Client: The target is a phage metallopeptidase domain-containing protein from the Terrabacteria group, possibly just one domain of it: MKEKLARFGVDYASKILGLSEIEVHFKPQKFFKCNQTNASFLSDGYYIVISTDWLETANELDILKCSFHETRHAYQRACIDYPEIIYHDPKVVEIWHKDFEDYKRPGHDHYLNQEIEKDAIAFSDRLIEDIIDRANKKGDNNGKSINGF

The starting design is a 94-residue minibinder: SLRRFRDDFKDLIDDAKDPRELRILILLAEDVVDYLGRRHDSIFKNIDPVLARLYGLENMSPEQRERYKKKLKDALKELRDDIEEARKFIDKVQ

A model of the two together, with the target as the first chain:
């Protein structure tokens, strides 16, 4: 079921970002070149790969946040490849394009300084917070927030 | 396109362990219905060659586009029905 939740999260984010359906693959950790990488968007094939080893220990909100993060990379790539369809500020898209060409993996000193990662983290954080806030409003008879998933 | 989302939604609802998970799943599915419902006319009334290429509608005849439009409308109705069944389940559990 965790694989289906990850794929469901990708499909949700792709729909709200106006993207076509994205292939999602599940591979053991040894597939990934960096042991700190839980998932990747592969721009040359437009697909997402998620570690099955990571999924075994990840909670549901972490899985959704990861799916939103990687789907945001698909959006960034679509802005680069199809600027006539998917509009974003061209100055920002140029920065994203350069970051994709010289990508730094998790674990590198400069991983979090990359604009594609800052954007994907901000997107996924905001989307998760919005979902939790709305779920609290609908389910909260006592004024309490949802404590995670 | 919606077939995978609906199948995963139904499986996740059936497997969910607590009402908070159910509420979030339903909320995400509702967002998709609302978003695609609003975009339904934009996708099919204002199709341009680049958007059609992105959504795989390129080279469709007007008749093929009408059939695809109807399929999407029917899929959204089916997803809405799935959401309603999930809501009845969550009300029963809570």
């Amino acid at each position: 079921m965790k694989e289906k939740l990850a794929r469901f999260g990708v499909d949700y984010a792709s729909k709200i970002l106006g993207l076509s359906e994205i292939e999602v693959h599940f591979k053991p950790q040894k597939f990934f070149k960096c042991n700190q990488t839980n998932a990747s968007f592969l721009s040359d094939g437009y697909y997402i790969v998620i570690s099955t080893d990571w999924l075994e220990t990840a909670n549901e909100l972490d899985i959704l946040k990861c799916s939103f993060h990687e789907t945001r990379h698909a959006y960034q790539r679509a802005c680069i490849d199809y600027p006539e369809i998917i509009y974003h500020d061209p100055k920002v898209v140029e920065i994203w394009h350069k970051d994709f060409e010289d990508y730094k993996r998790p674990g590198h000193d400069h991983y979090l300084n990359q604009e594609i990662e800052k954007d994907a983290i901000a997107f996924s954080d905001r989307l998760i917070e919005d979902i939790i806030d709305r779920a609290n409003k609908k389910g909260d008879n006592n004024g309490k927030s949802i404590n995670g998933f | 396109s919606l077939r995978r989302f609906r199948d995963d939604f139904k499986d996740l609802i059936d497997d969910a362990k607590d009402p908070r998970e159910l509420r979030i799943l339903i909320l995400l599915a509702e967002d998709v219905v609302d978003y695609l419902g609003r975009r339904h006319d934009s996708i099919f009334k204002n199709i341009d060659p680049v958007l059609a290429r992105l959504y795989g509608l390129e080279n469709m005849s007007p008749e093929q586009r009408e059939r695809y439009k109807k399929k999407l409308k029917d899929a959204l109705k089916e997803l809405r029905d799935d959401i309603e069944e999930a809501r009845k389940f969550i009300d029963k559990v809570q």

Where do they meet?

Consultant: Binder helices 1 and 2 cover a hydrophobic patch formed by target L5, F8, Y12, L64 and I131. Around it lie charged target residues, including K4, R7, D11, E21, E60, R134 and K138. All structures and binding effects here are model predictions, not experimental findings.

Client: What happens to the starting design with S1T, D8E, I24K and V50I?

Consultant: It ranks far worse. Binder I24 packs against target I131 and F149, whereas K24 leaves both for L61. E8 also loses the salt bridge to target R7. Putting a charge on a hydrophobic surface is a plausible cause, though the trial doesn't isolate it. The start remains the working design.

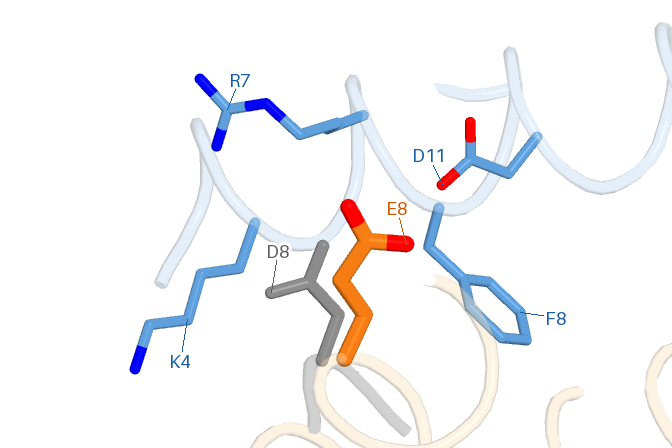
D8E is shown with the old side chain in gray, the new one in orange, and target K4, R7, F8 and D11 in blue. The close-ups each come from a single predicted structure, whose polar contacts are dashed; the text follows the consensus of the predictions, so the two can differ.

Client: And D15F, R20K, E21A and L36F?

Consultant: Predicted binding is about the same, so they aren't kept. The phenylalanines touch the same partners as their predecessors, target M1 and K15. K20 loses target I146, while A21 sheds both a contact with target F149 and an unfavorable closeness to E60, effects that may cancel.

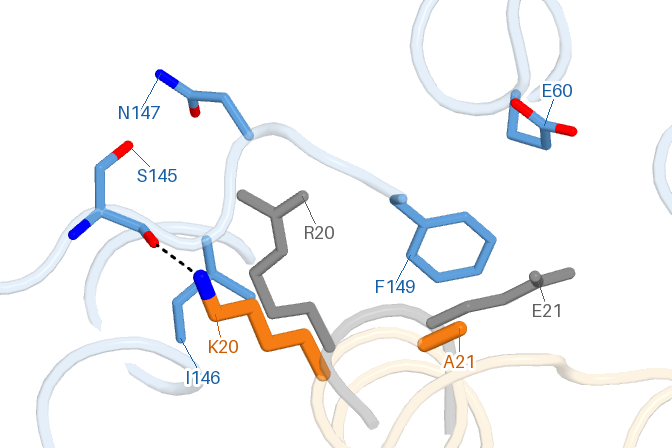
R20K and E21A are shown with target E60, I146 and F149.

Client: What about F5Y, L12E and L28Y?

Consultant: That variant underperforms badly in silico, with no reliable bound arrangement. All three original residues pack against target F8, and binder L28 also reaches Y12, L64 and I131. Adding hydroxyls and a charge probably suits this oily patch poorly.

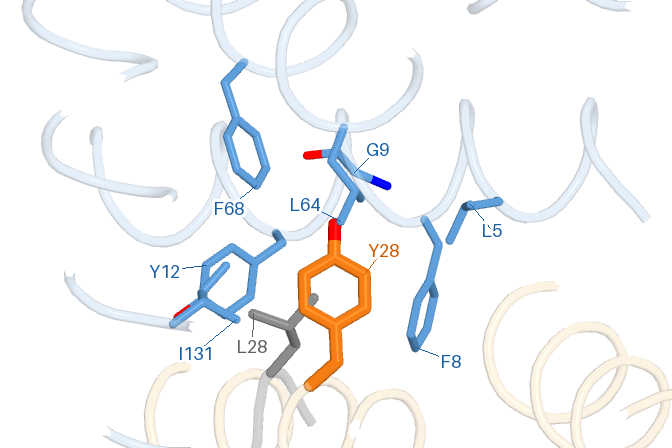
L28Y is shown with target F8, Y12, L64 and I131.

Client: How do S1G, D18I, R20K and L28V fare?

Consultant: They rank far worse, and the binder's placement is uncertain. Binder positions 1 and 18 have little contact to lose, and K20 appears in an earlier neutral trial. Suspicion falls on valine, which may be too short to fill leucine's place.

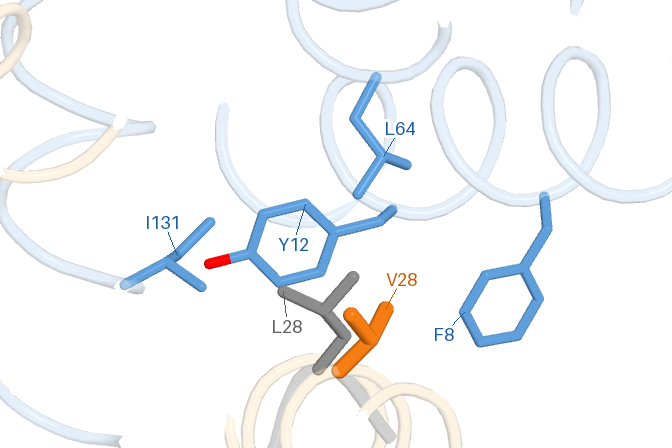
L28V, overlaid on the earlier design's pose, is shown with target F8, Y12, L64 and I131.

Client: Next, R4K, F9N, L12F and L54F?

Consultant: These are predicted to weaken binding greatly, leaving no dependable complex to inspect. Binder R4 normally forms salt bridges with target D11 and E21, F9 and L12 rest on target F8, and L54 lies against target I85 and I86. Any of these could be disrupted.

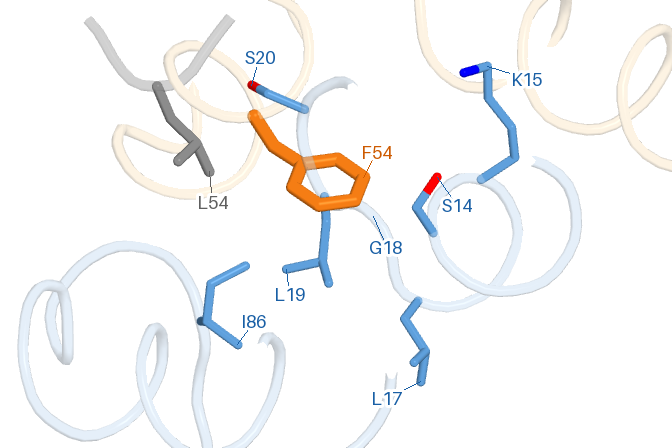
L54F, overlaid on the earlier design's pose, is shown with target G18, S20 and I86.

Client: What do R4K, L25H and L27Y do?

Consultant: They are expected to reduce affinity sharply. Binder K4 keeps the salt bridge to target E21 but loses D11 and the hydrogen bond to the I22 backbone. Lysine's single amino group probably cannot serve as many partners as arginine's broad guanidinium. H25 only grazes target F8, and Y27 trades target A135 for I131.

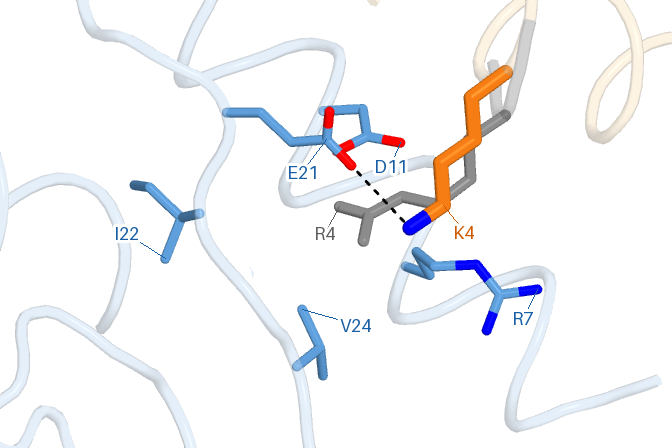
R4K is shown with target R7, D11, E21 and I22.

Client: And D8E, L25W and L28M?

Consultant: The ranking is essentially unchanged, so the working design stays. Binder M28 retains leucine's partners and adds target F68. However, W25 moves from target F8 to L5, and E8 gives up the salt bridge to target R7, so gains and losses may offset each other.

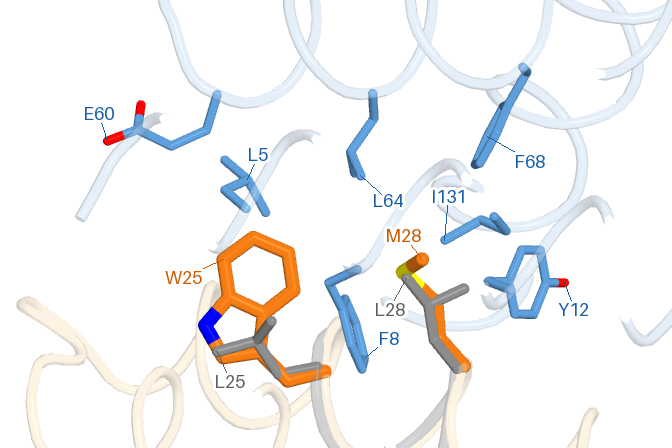
L28M and L25W are shown with target L5, F8, L64 and F68.

Client: How about R4K, F5W, L27K and Y35M?

Consultant: This variant is predicted to bind more weakly. Binder K4 makes neither of arginine's salt bridges, and K27 puts a positive charge beside target R134. W5 gains a hydrogen bond to the target F8 backbone but loses Y12, while M35 loses target I16.

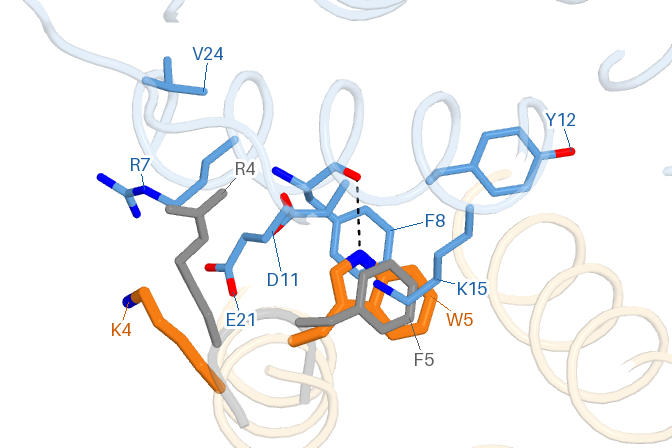
R4K and F5W are shown with target F8, D11, Y12 and E21.

Client: What comes of D8S, R20F and R39L?

Consultant: Expected affinity hardly moves, and they aren't adopted. Binder S8 loses the attraction to target R7 but also the repulsion from target D11. F20 packs on target A135 in place of I146, and position 39 has no lasting contact either way.

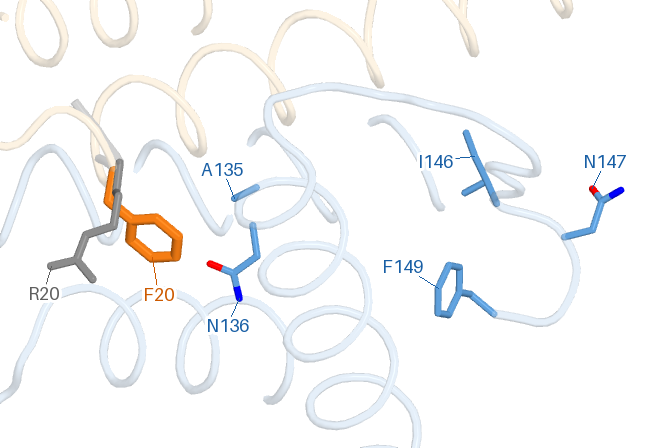
R20F is shown with target A135, N136 and I146.

Client: And L27F, D31Y and L54N?

Consultant: They rank about the same and are set aside. Binder Y31 exchanges a hydrogen bond to target Y12 and a salt bridge to R134 for added packing on I16. F27 loses target A135, and N54 hydrogen-bonds to the target G18 backbone. These edge positions seem to accept different chemistry.

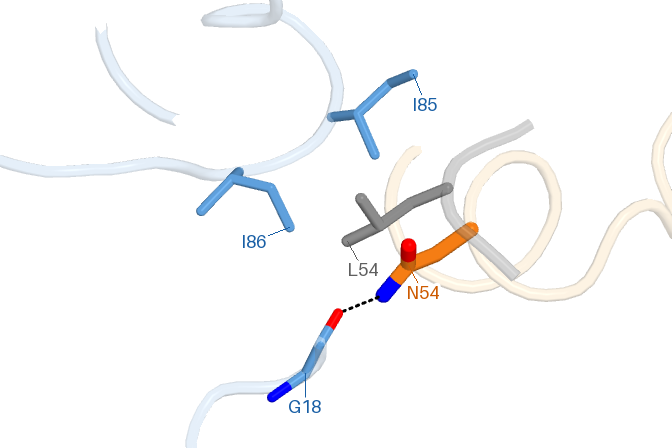
L54N is shown with target G18, I85 and I86, the old binder overlaid on the new pose.

Client: What about L2I, D8Q, L12F and L28Y?

Consultant: They rank far worse, with no credible binding pose. L12F and L28Y each appear in an earlier trial that ends the same way. Rigid rings may crowd the surface around target F8, though neither mutation is tested alone.

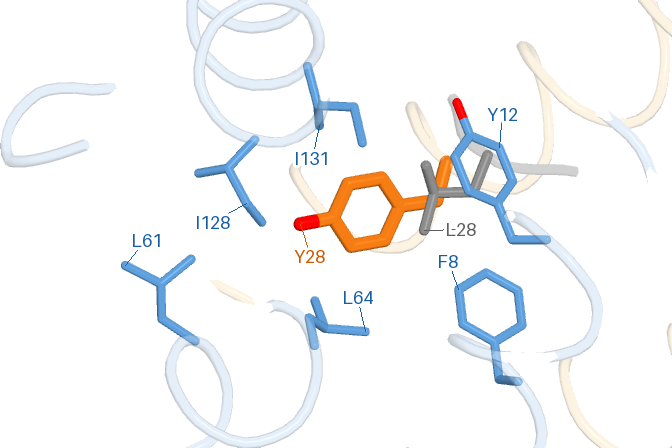
L28Y is shown with target F8, Y12, L64 and I131.

Client: How do E21R, L28M and L51I fare?

Consultant: The variant ranks better and becomes the working design. Binder E21 sits near the like charge of target E60, whereas R21 forms a salt bridge with it. Flexible M28 again reaches target F68, and I51 makes no lasting contact. Since methionine also appears in a neutral trial, the charge reversal may matter, but the credit can't be divided.

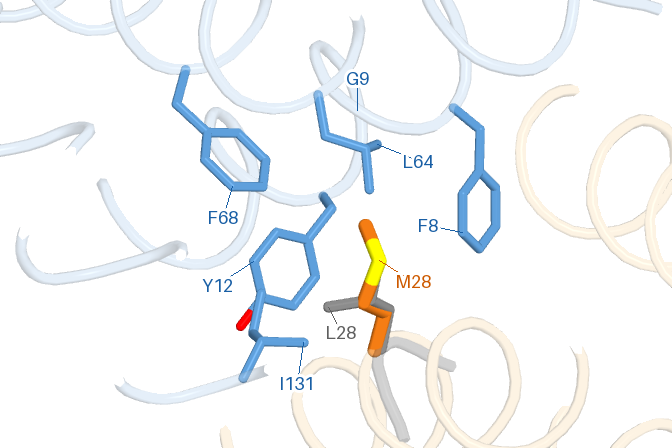
L28M is shown with target F8, Y12, L64, F68 and I131.

Client: On that background, what do R20Y, L22K, L36Y and D91K do?

Consultant: They are predicted to strengthen binding, and all four enter the working design. Binder R20 only brushes target I132 and N136, while Y20 packs on A135 and F149 and hydrogen-bonds to N136. Phenylalanine, seen here in a neutral trial, lacks the hydroxyl for such a bond. Y36 keeps target K15, and neither lysine has a steady target contact, so Y20 is the likeliest contributor.

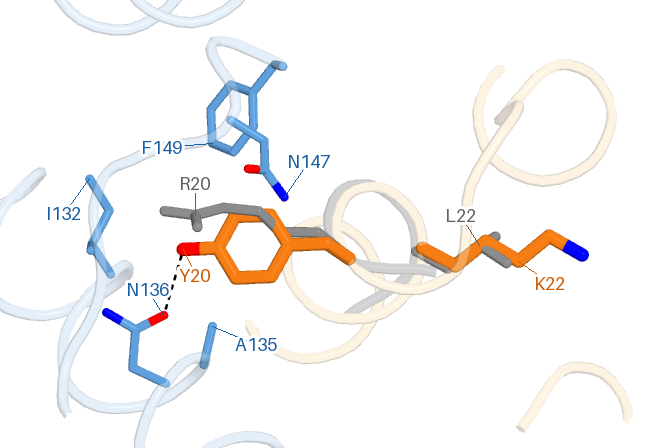
R20Y and L22K are shown with target A135, N136 and F149.

Client: And D8T, D15A, M28L and Y35A?

Consultant: That combination underperforms the working design in silico. Returning to leucine loses target F68, and T8 loses the salt bridge to target R7. The alanines still touch target M1 and K15, though with less surface to offer. Binder R4 also loses its hydrogen bond to target I22.

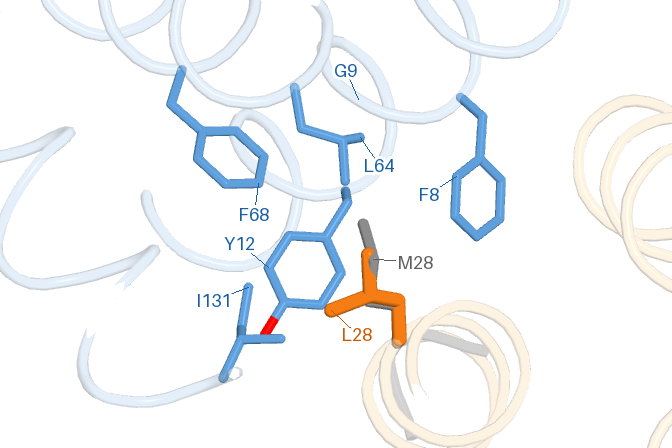
M28L is shown with target F8, Y12, L64 and F68.

Client: What happens with R4A, R21Y and L25Q?

Consultant: They are expected to reduce affinity. Binder A4 loses all of arginine's contacts, and Y21 packs on target E60 and L61 without a salt bridge. Q25 sets a polar group against target F8. Binder Y20 also loses its hydrogen bond to target N136.

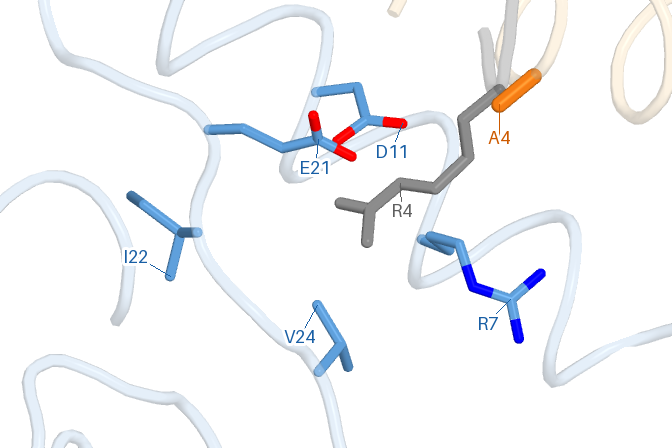
R4A is shown with target R7, D11, E21 and I22.

Client: How about D8E, D11P, D15N and E30D?

Consultant: The result ranks worse. Salt bridges disappear between binder 8 and target R7, binder 11 and target K4, and binder 30 and target K138, while N15 only skims target M1. Aspartate is probably too short at 30, and proline may distort helix 1.

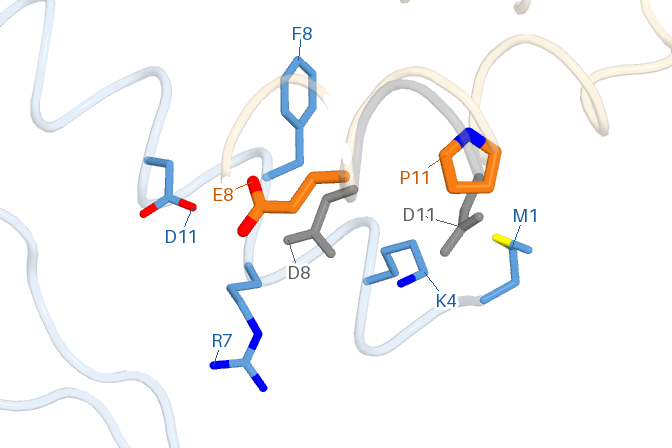
D8E and D11P are shown with target M1, K4, R7 and F8.

Client: And R4K, F9Y and L27I?

Consultant: The variant is predicted to bind more weakly. Binder Y9 still packs on target F8, and I27 keeps target R134, A135 and K138. That points toward R4K, which again loses target D11 and the I22 backbone.

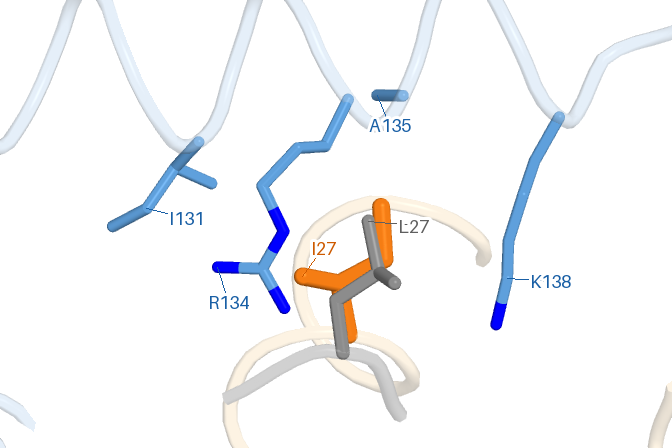
L27I is shown with target R134, A135 and K138.

Client: What of R4K, M28F and V32S?

Consultant: They rank far worse. Binder K4 has no steady contact, and the small, polar S32 retains little of valine's packing on target Y12 and K15. F28 touches the same residues as methionine, so the contacts don't reveal whether the ring does harm.

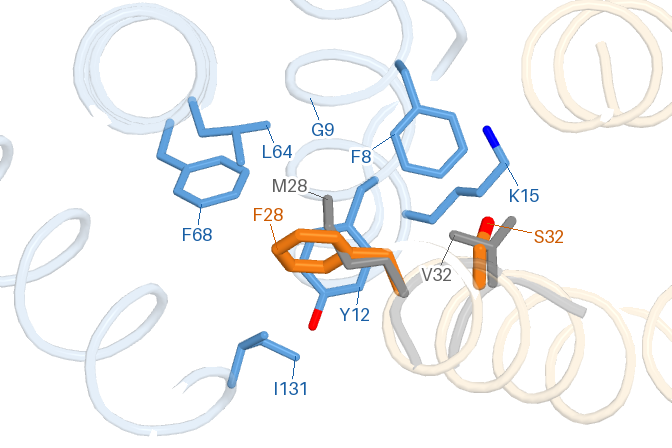
M28F and V32S are shown with target F8, Y12, K15 and F68.

Client: Which design comes out best overall?

Consultant: The one carrying R20Y, E21R, L22K, L28M, L36Y, L51I and D91K. It outperforms the start in silico, with a confidently predicted interface: SLRRFRDDFKDLIDDAKDPYRKRILILMAEDVVDYYGRRHDSIFKNIDPVIARLYGLENMSPEQRERYKKKLKDALKELRDDIEEARKFIKKVQ

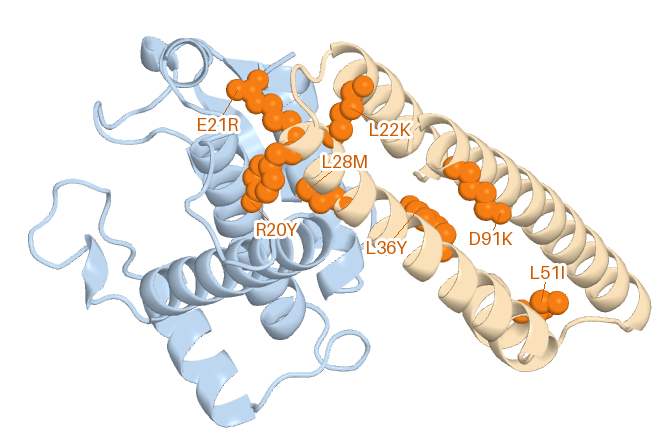
The final complex is shown with the target in pale blue, the binder in pale orange and side chains that differ from the start as orange spheres.

Client: So what does this target want from a binder?

Consultant: The predictions favor a hydrophobic center, with binder F5, F9, L12 and L25 around target F8, I24 against I131, and V32 against Y12. At binder 28 they favor methionine, which reaches target F68, with leucine also workable.

Around that center they favor binder R4 for target D11, E21 and the I22 backbone, R21 for target E60, and Y20 for target A135, N136 and F149. Acidic residues at binder 11 and 30 complement target K4 and K138.

Although the mutations always come in groups, the patterns argue against replacing binder R4, even with lysine, putting valine or an aromatic ring at 28, using phenylalanine at 12, or bringing charges into the hydrophobic center.